User: The target is a bacterial chorismate mutase.

Target sequence: MTEENPLLALRDKISALDEKLLALLAERRGLAVEVGKAKLASHRPVRDIDRERDLLERLMTIGKRHNLDAHYITRLFQLIIEDSVLTSKPCCSSI

Starting nanobody, numbered sequentially along the chain: QVQLQESGGGLVQPGGSLRLSCAASGSTSDVVLYGWYRQDPGKGRELVALIWITGYTGYAGSVKGRFTISRDNAKNTVYLEMSSLKPEDTAVYYCNAREIDDSGRKSSFWGQGTQVTVSS

This is the structural model for those sequences.
């Protein structure tokens, strides 16, 4: 494809990345469902506040190494984790 | 660096209520999370409640529905409102702040604690 406008080429690259992001989010959601099933089968507690703290701290550490600020990472993964909880209802929190 | 000072502890009857305060001073720009922890004699510190810089909260199962964590950004103060208190809630309560700097380095800061005693 011959590109006359570098902006169009950059937009195409972003769109390709967005498709990959959605595929990864879908895969993660599937794993969260499986985690929820495993927690129910083993009668484990629904919420583990210590595990959630450790996960989000780890994600913020990784994000900062990639020049992503803590507020951005926190908001992003809070949405993802909330989706995991809703998808795993009625009884399980999945991170 | 951040410095934390707790207040509001005391003696209360079962079923009673208390409000703990944690005043944060110094530089708070790297703080990502505040938490309340509690400690029984001879045991490690138990996480009770968390509040993230986004306002998102989390609670230990043993206090969910009875305790509320909140933050007043203007006062740099974190609160723990405790209701329906039980003898098992008796502990020293500690405020904690966690920082992650621009390089991803983690730091943890503690207050000196405030005693909560639930007894008839």

Advisor: All structures and outcomes here are computed, not measured, with each substitution judged from a prediction of the interface.

User: What do R98→K and I100→T do together in the nanobody's CDR3?

Advisor: Computed binding goes down. R98 forms a salt bridge with the target's E57, and I100 lies against its E57, M60 and K64. Shorter reach at 98 or less hydrophobic surface at 100 could matter, but the mutant has no reliable pose to check. The starting design remains the baseline.

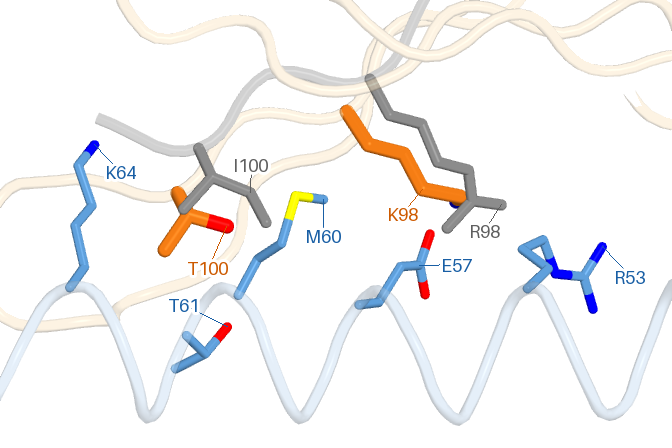
R98→K and I100→T near target R53, E57, M60 and K64, with old side chains gray, new ones orange and target residues blue. Throughout, dashed lines are the polar contacts of just the one model drawn; some don't hold up in repeat predictions, and the text doesn't count them.

User: And W52→M with Y56→R, in CDR2?

Advisor: The pair ranks lower. W52 spreads over the target's R53, L56, M60 and T74, while Y56 hydrogen-bonds to its E52 and touches Q78 and E82. Losing two aromatic rings probably costs packing, though the mutant's placement is uncertain.

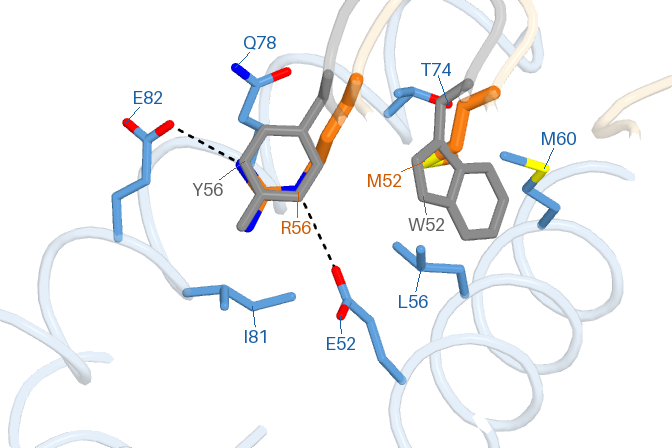
W52→M and Y56→R near target E52, L56, M60 and Q78.

User: What about D102→S in CDR3?

Advisor: The ranking is about the same. Serine gives up a salt bridge with the target's K64 and only grazes it, so that charge pair seems dispensable. The baseline keeps D102.

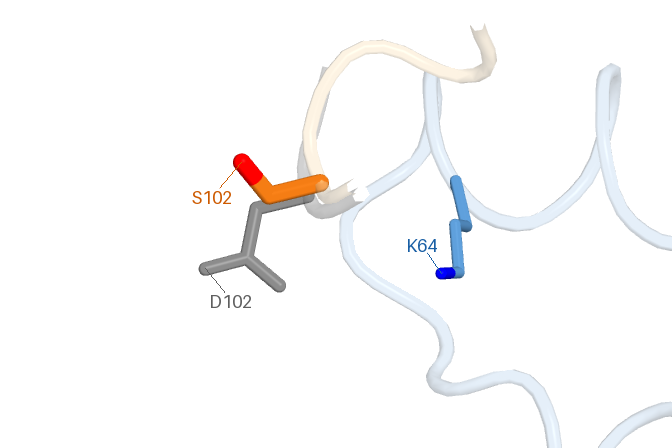
D102→S beside target K64.

User: Suppose the substitution is I100→V.

Advisor: Computed binding holds steady. The smaller valine loses the target's E57 but keeps M60 and K64, including the backbone hydrogen bond to K64. The E57 contact apparently adds little here, and I100 stays.

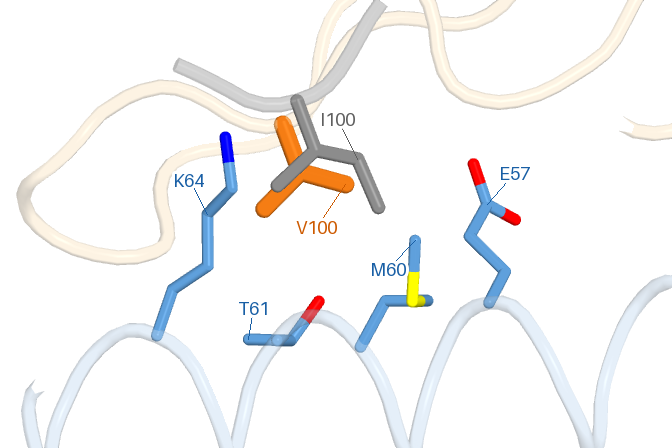
I100→V near target E57, M60 and K64.

User: How does R98→Y fare?

Advisor: It is predicted to bind worse, with no dependable pose. Tyrosine cannot make arginine's salt bridge to the target's E57, which suggests that this pairing outweighs any repulsion from the target's nearby R53.

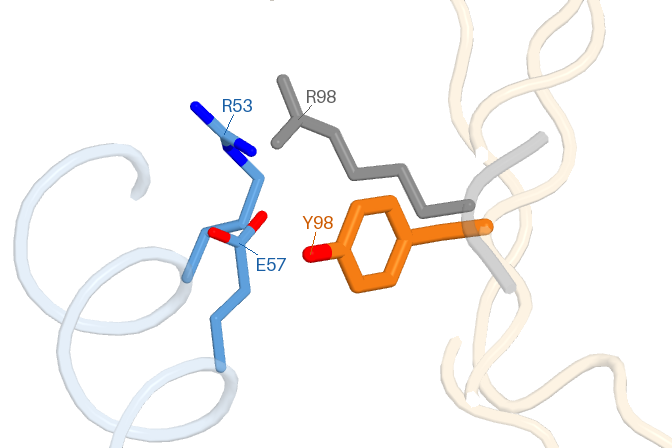
R98→Y near target R53 and E57.

User: What about L50→F in CDR2 with S103→M in CDR3?

Advisor: The mutant ranks level with the baseline and is not adopted. F50 adds the target's E52 to leucine's contacts with I49 and R53, but the binder's R98 stops packing against R53 and E57, perhaps offsetting that. S103 only brushes the target's R65, and methionine finds no lasting partner.

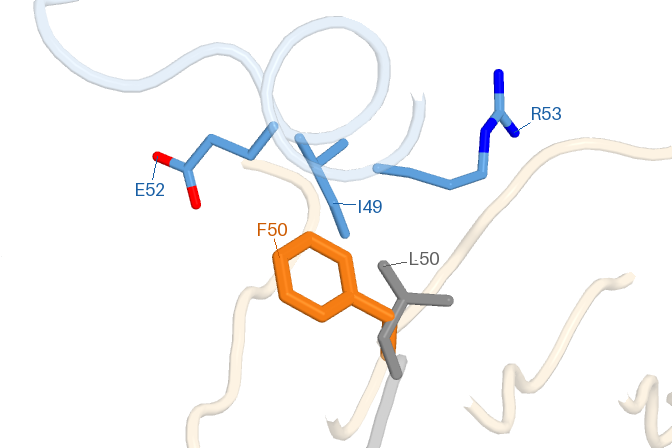
L50→F near target I49, E52 and R53.

User: And Y56→W?

Advisor: Computed binding goes up. Tryptophan gives up the hydrogen bond to the target's E52, forms one to E82, keeps Q78 and reaches R47, L56 and I81. The binder's T57 also gains a backbone hydrogen bond to target R47, while its L50 loses R53. The larger ring plausibly covers more hydrophobic surface while still offering a hydrogen bond donor. W56 joins the baseline.

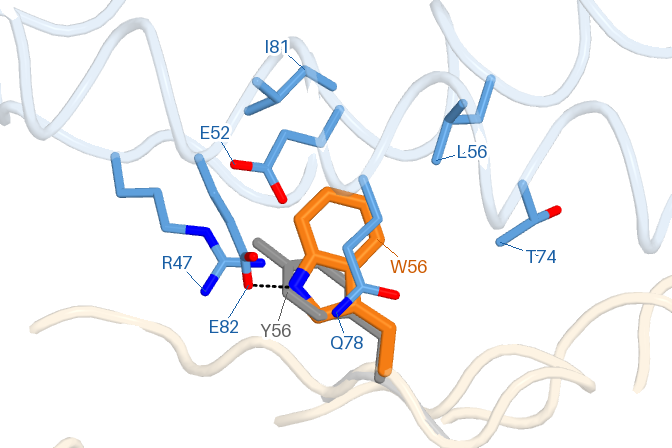
Y56→W among target R47, E52, L56, Q78, I81 and E82.

User: What happens with L50→S and W56→R?

Advisor: They rank far lower, and the binder cannot be placed with confidence. Serine is small and polar where leucine meets the target's I49, and arginine puts a charge where tryptophan covers its L56 and I81. Either could be responsible.

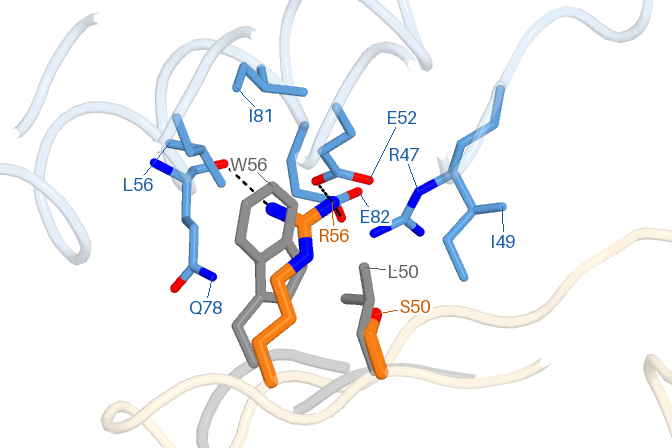
L50→S and W56→R near target I49, L56, I81 and E82.

User: Does T54→V in CDR2 change anything?

Advisor: Computed binding is essentially unchanged. Valine, similar in shape, touches the same target residues, H71, T74 and R75, so threonine's hydroxyl looks unnecessary. T54 stays.

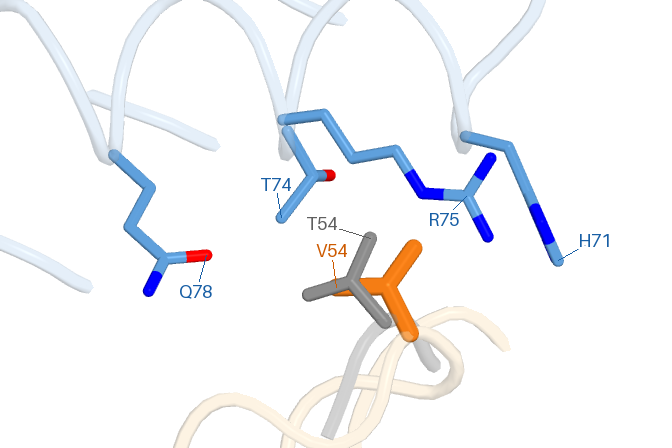
T54→V near target H71, T74 and R75.

User: How about W52→Y with I100→E?

Advisor: This mutant is predicted to bind much worse. Tyrosine offers less surface to the target's L56 and M60, and glutamate brings a negative charge toward its M60 and acidic E57. With both changed and no trustworthy pose, the cause stays open.

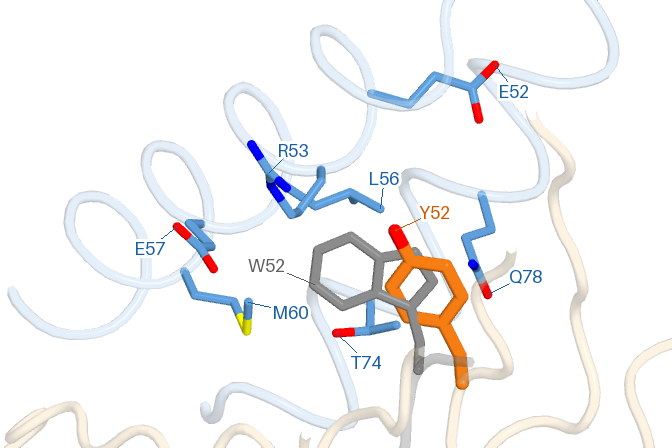
W52→Y near target R53, L56, M60 and T74.

User: And T54→S with D101→E in CDR3?

Advisor: The ranking hardly moves, so neither is kept. S54 holds the target's H71 and T74 but loses R75, apparently at little cost. Both acids at 101 merely skim the target's K64.

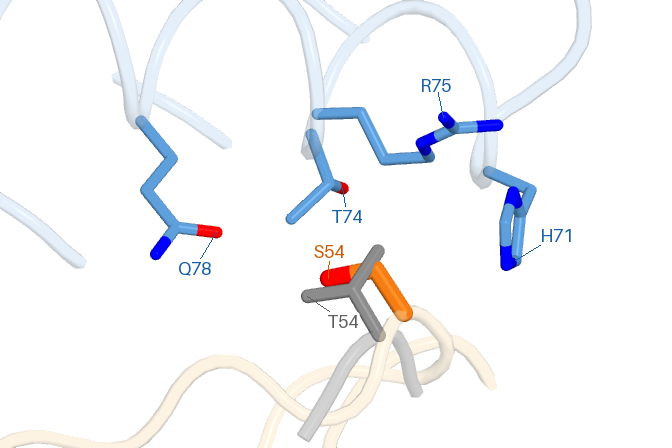
T54→S near target H71, T74 and R75.

User: What do I53→L in CDR2 and I100→M do?

Advisor: Together they rank higher, and both enter the baseline. L53 extends from the target's H71 to A70 and T74. M100 keeps the target's M60 and K64 and exchanges E57 for T61. The binder's W52 picks up target E57, while its W56 loses R47. Moving away from branching near the backbone may let these hydrophobic side chains settle better, but neither can be credited alone.

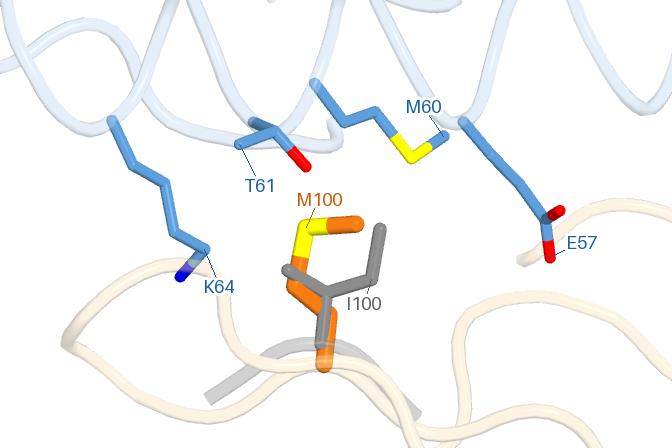
I100→M near target E57, M60, T61 and K64.

User: What about L53→K with G58→F, both in CDR2?

Advisor: Computed binding drops sharply, leaving no credible pose. Lysine brings a charge to leucine's site on the target's A70, H71 and T74. Phenylalanine adds bulk where glycine scarcely reaches the target's I49, and could disturb the binder's backbone. Either might explain the drop.

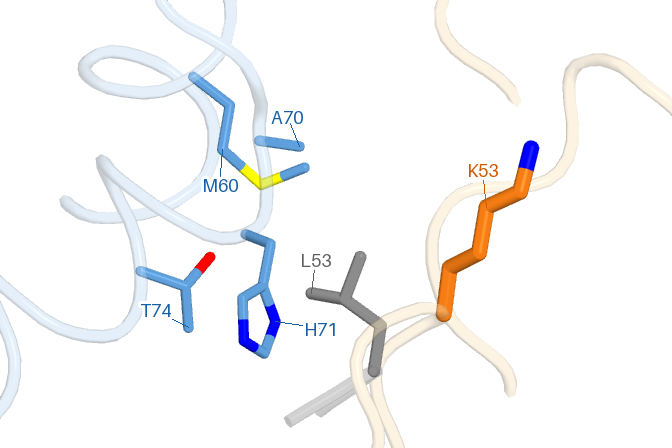
L53→K near target A70, H71 and T74.

User: And L33→S in CDR1 with T54→P?

Advisor: They rank about even with the baseline, which stands. S33 replaces packing on the target's R53 with hydrogen bonds, and P54 adds target R75 to H71 and T74. The binder's N96 also bonds to R53, and its R98 pairs with target D54. However, the binder's L53 loses A70 and T74, so gains and losses may cancel.

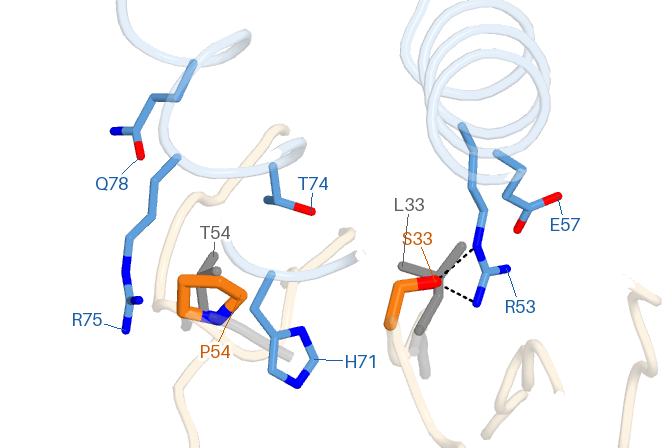
L33→S and T54→P near target R53, H71, T74 and R75.

User: How does K106→L in CDR3 do?

Advisor: It is predicted to bind better, and L106 is carried forward. Both side chains rest against the target's E57, so the contacts do not explain the gain. Leucine may simply suit the nonpolar stem of that glutamate.

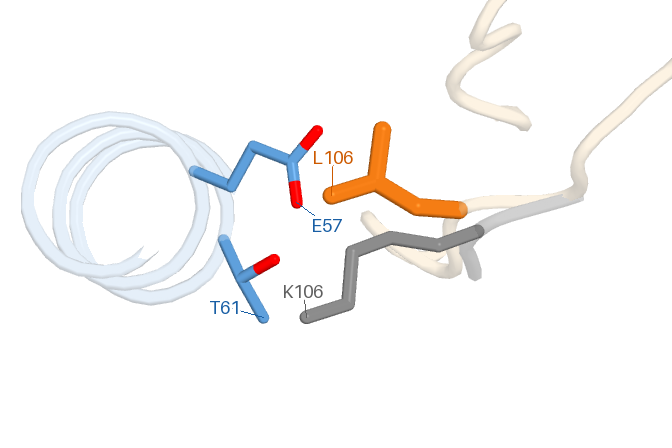
K106→L near target E57 and T61.

User: What about L53→Y?

Advisor: The mutant ranks much lower. Tyrosine hydrogen-bonds to the target's backbone at A70 and H71, and the binder's T54 and W56 gain contacts with Q78 and E82. But packing is lost between binder L47 and target R53, binder W52 and target T74, and binder T54 and target H71. The bulky ring may be shifting its neighbors out of place.

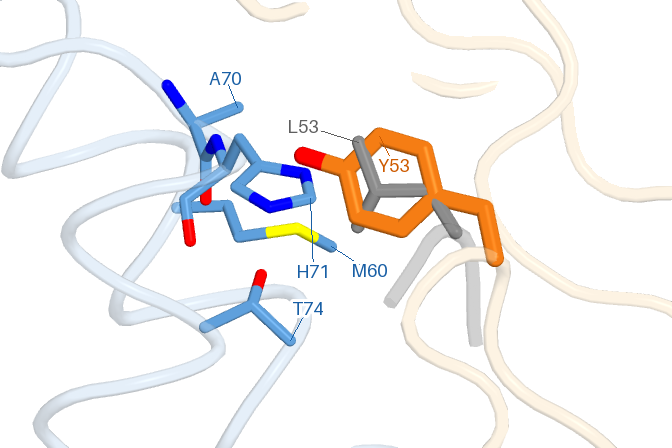
L53→Y near target A70, H71 and T74.

User: And W56→S with R98→Y?

Advisor: Computed binding falls steeply. S56 makes only a hydrogen bond to the target's Q78, giving up L56, I81 and E82, and Y98 touches target E57 without a salt bridge. The binder's L50 gains I49, but its W52 loses E57 and its T57 loses R47. R98→Y alone already ranks lower in the starting design, so both substitutions may contribute.

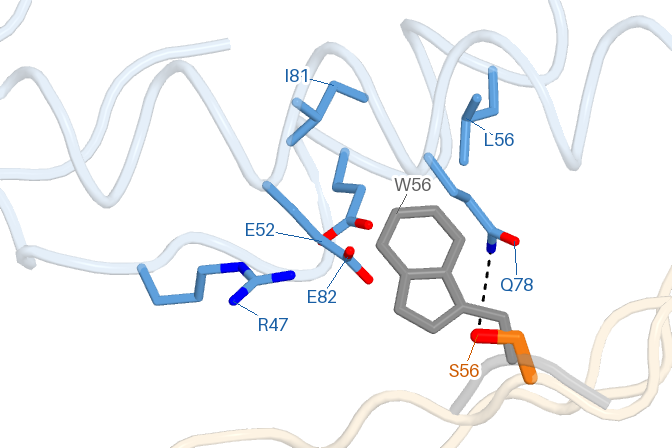
W56→S near target L56, Q78, I81 and E82.

User: What does L106→N do?

Advisor: It ranks lower. Asparagine only grazes the target's E57 and T61, and the binder's L50 loses its contact with target R53. A polar amide seems a poor replacement for leucine's packing.

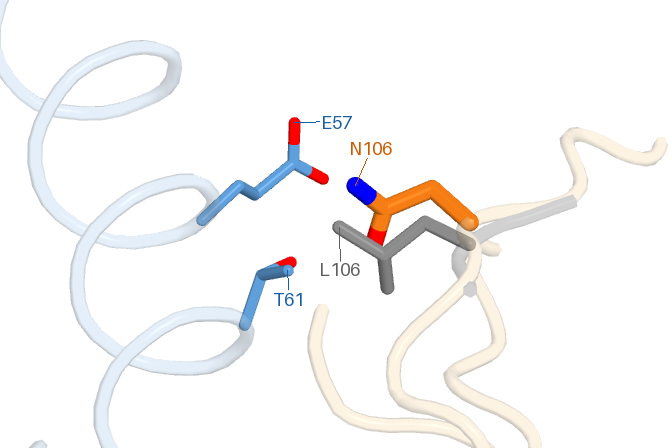
L106→N near target E57 and T61.

User: And L106→Q?

Advisor: Predicted binding is worse than with leucine. Glutamine still lies against the target's E57 and adds hydrogen bonds to its backbone and to T61. Those bonds may not repay the cost of taking an amide out of water, consistent with leucine also outranking lysine and asparagine.

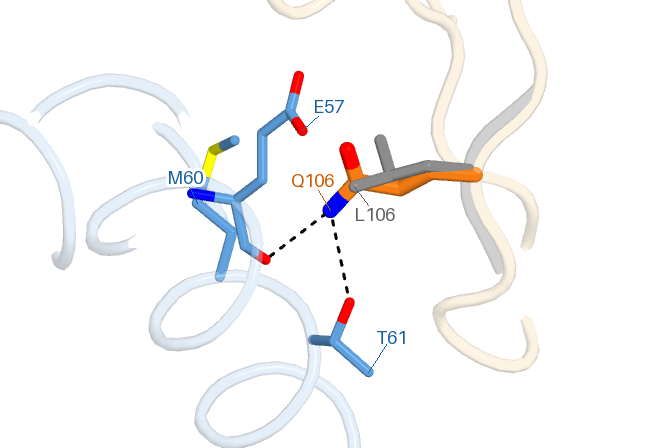
L106→Q near target E57, M60 and T61.

User: Which design ranks highest overall?

Advisor: The baseline carrying I53→L, Y56→W, I100→M and K106→L. It is predicted to bind far better than the start, with moderate confidence in the modelled interface.

Its sequence: QVQLQESGGGLVQPGGSLRLSCAASGSTSDVVLYGWYRQDPGKGRELVALIWLTGWTGYAGSVKGRFTISRDNAKNTVYLEMSSLKPEDTAVYYCNAREMDDSGRLSSFWGQGTQVTVSS

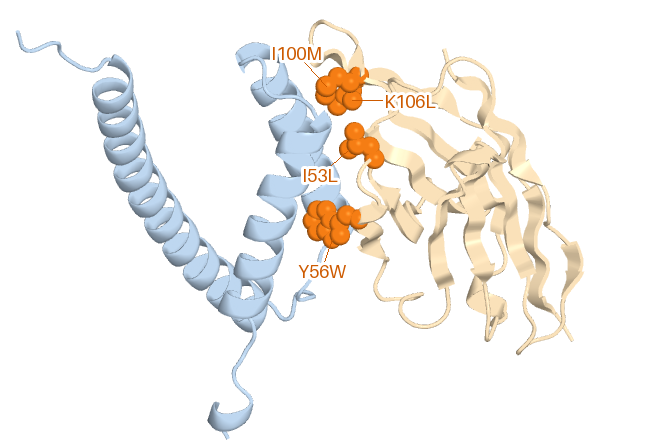
The final complex, with the target pale blue, the binder pale orange and side chains that differ from the start as orange spheres.

User: What does this target want from a binder?

Advisor: The predictions favor hydrophobic coverage of its helical face, with a few polar anchors. In CDR2, W56 covers the target's L56, Q78 and I81 and hydrogen-bonds to E82. W52 spans the target's R53, L56, E57, M60 and T74, though its importance is inferred only from paired substitutions. A medium aliphatic side chain at 53 suits the target's A70, H71 and T74.

In CDR3, the predictions favor arginine at 98 to pair with the target's E57, leucine at 106 against that same residue, and a hydrophobic side chain such as methionine at 100 on M60. The binder's Y37 and L47 hold target R53, but their replacement is untested. Binder positions 54 and 102 look tolerant.

The predictions disfavor tyrosine at 53 or 98 and polar residues at 106. Mutants with a charge at 53, 56 or 100, or serine at 56, also rank lower, though always alongside another substitution. Extra hydrogen bonds alone do not reliably raise computed binding, so preserving the packing comes first.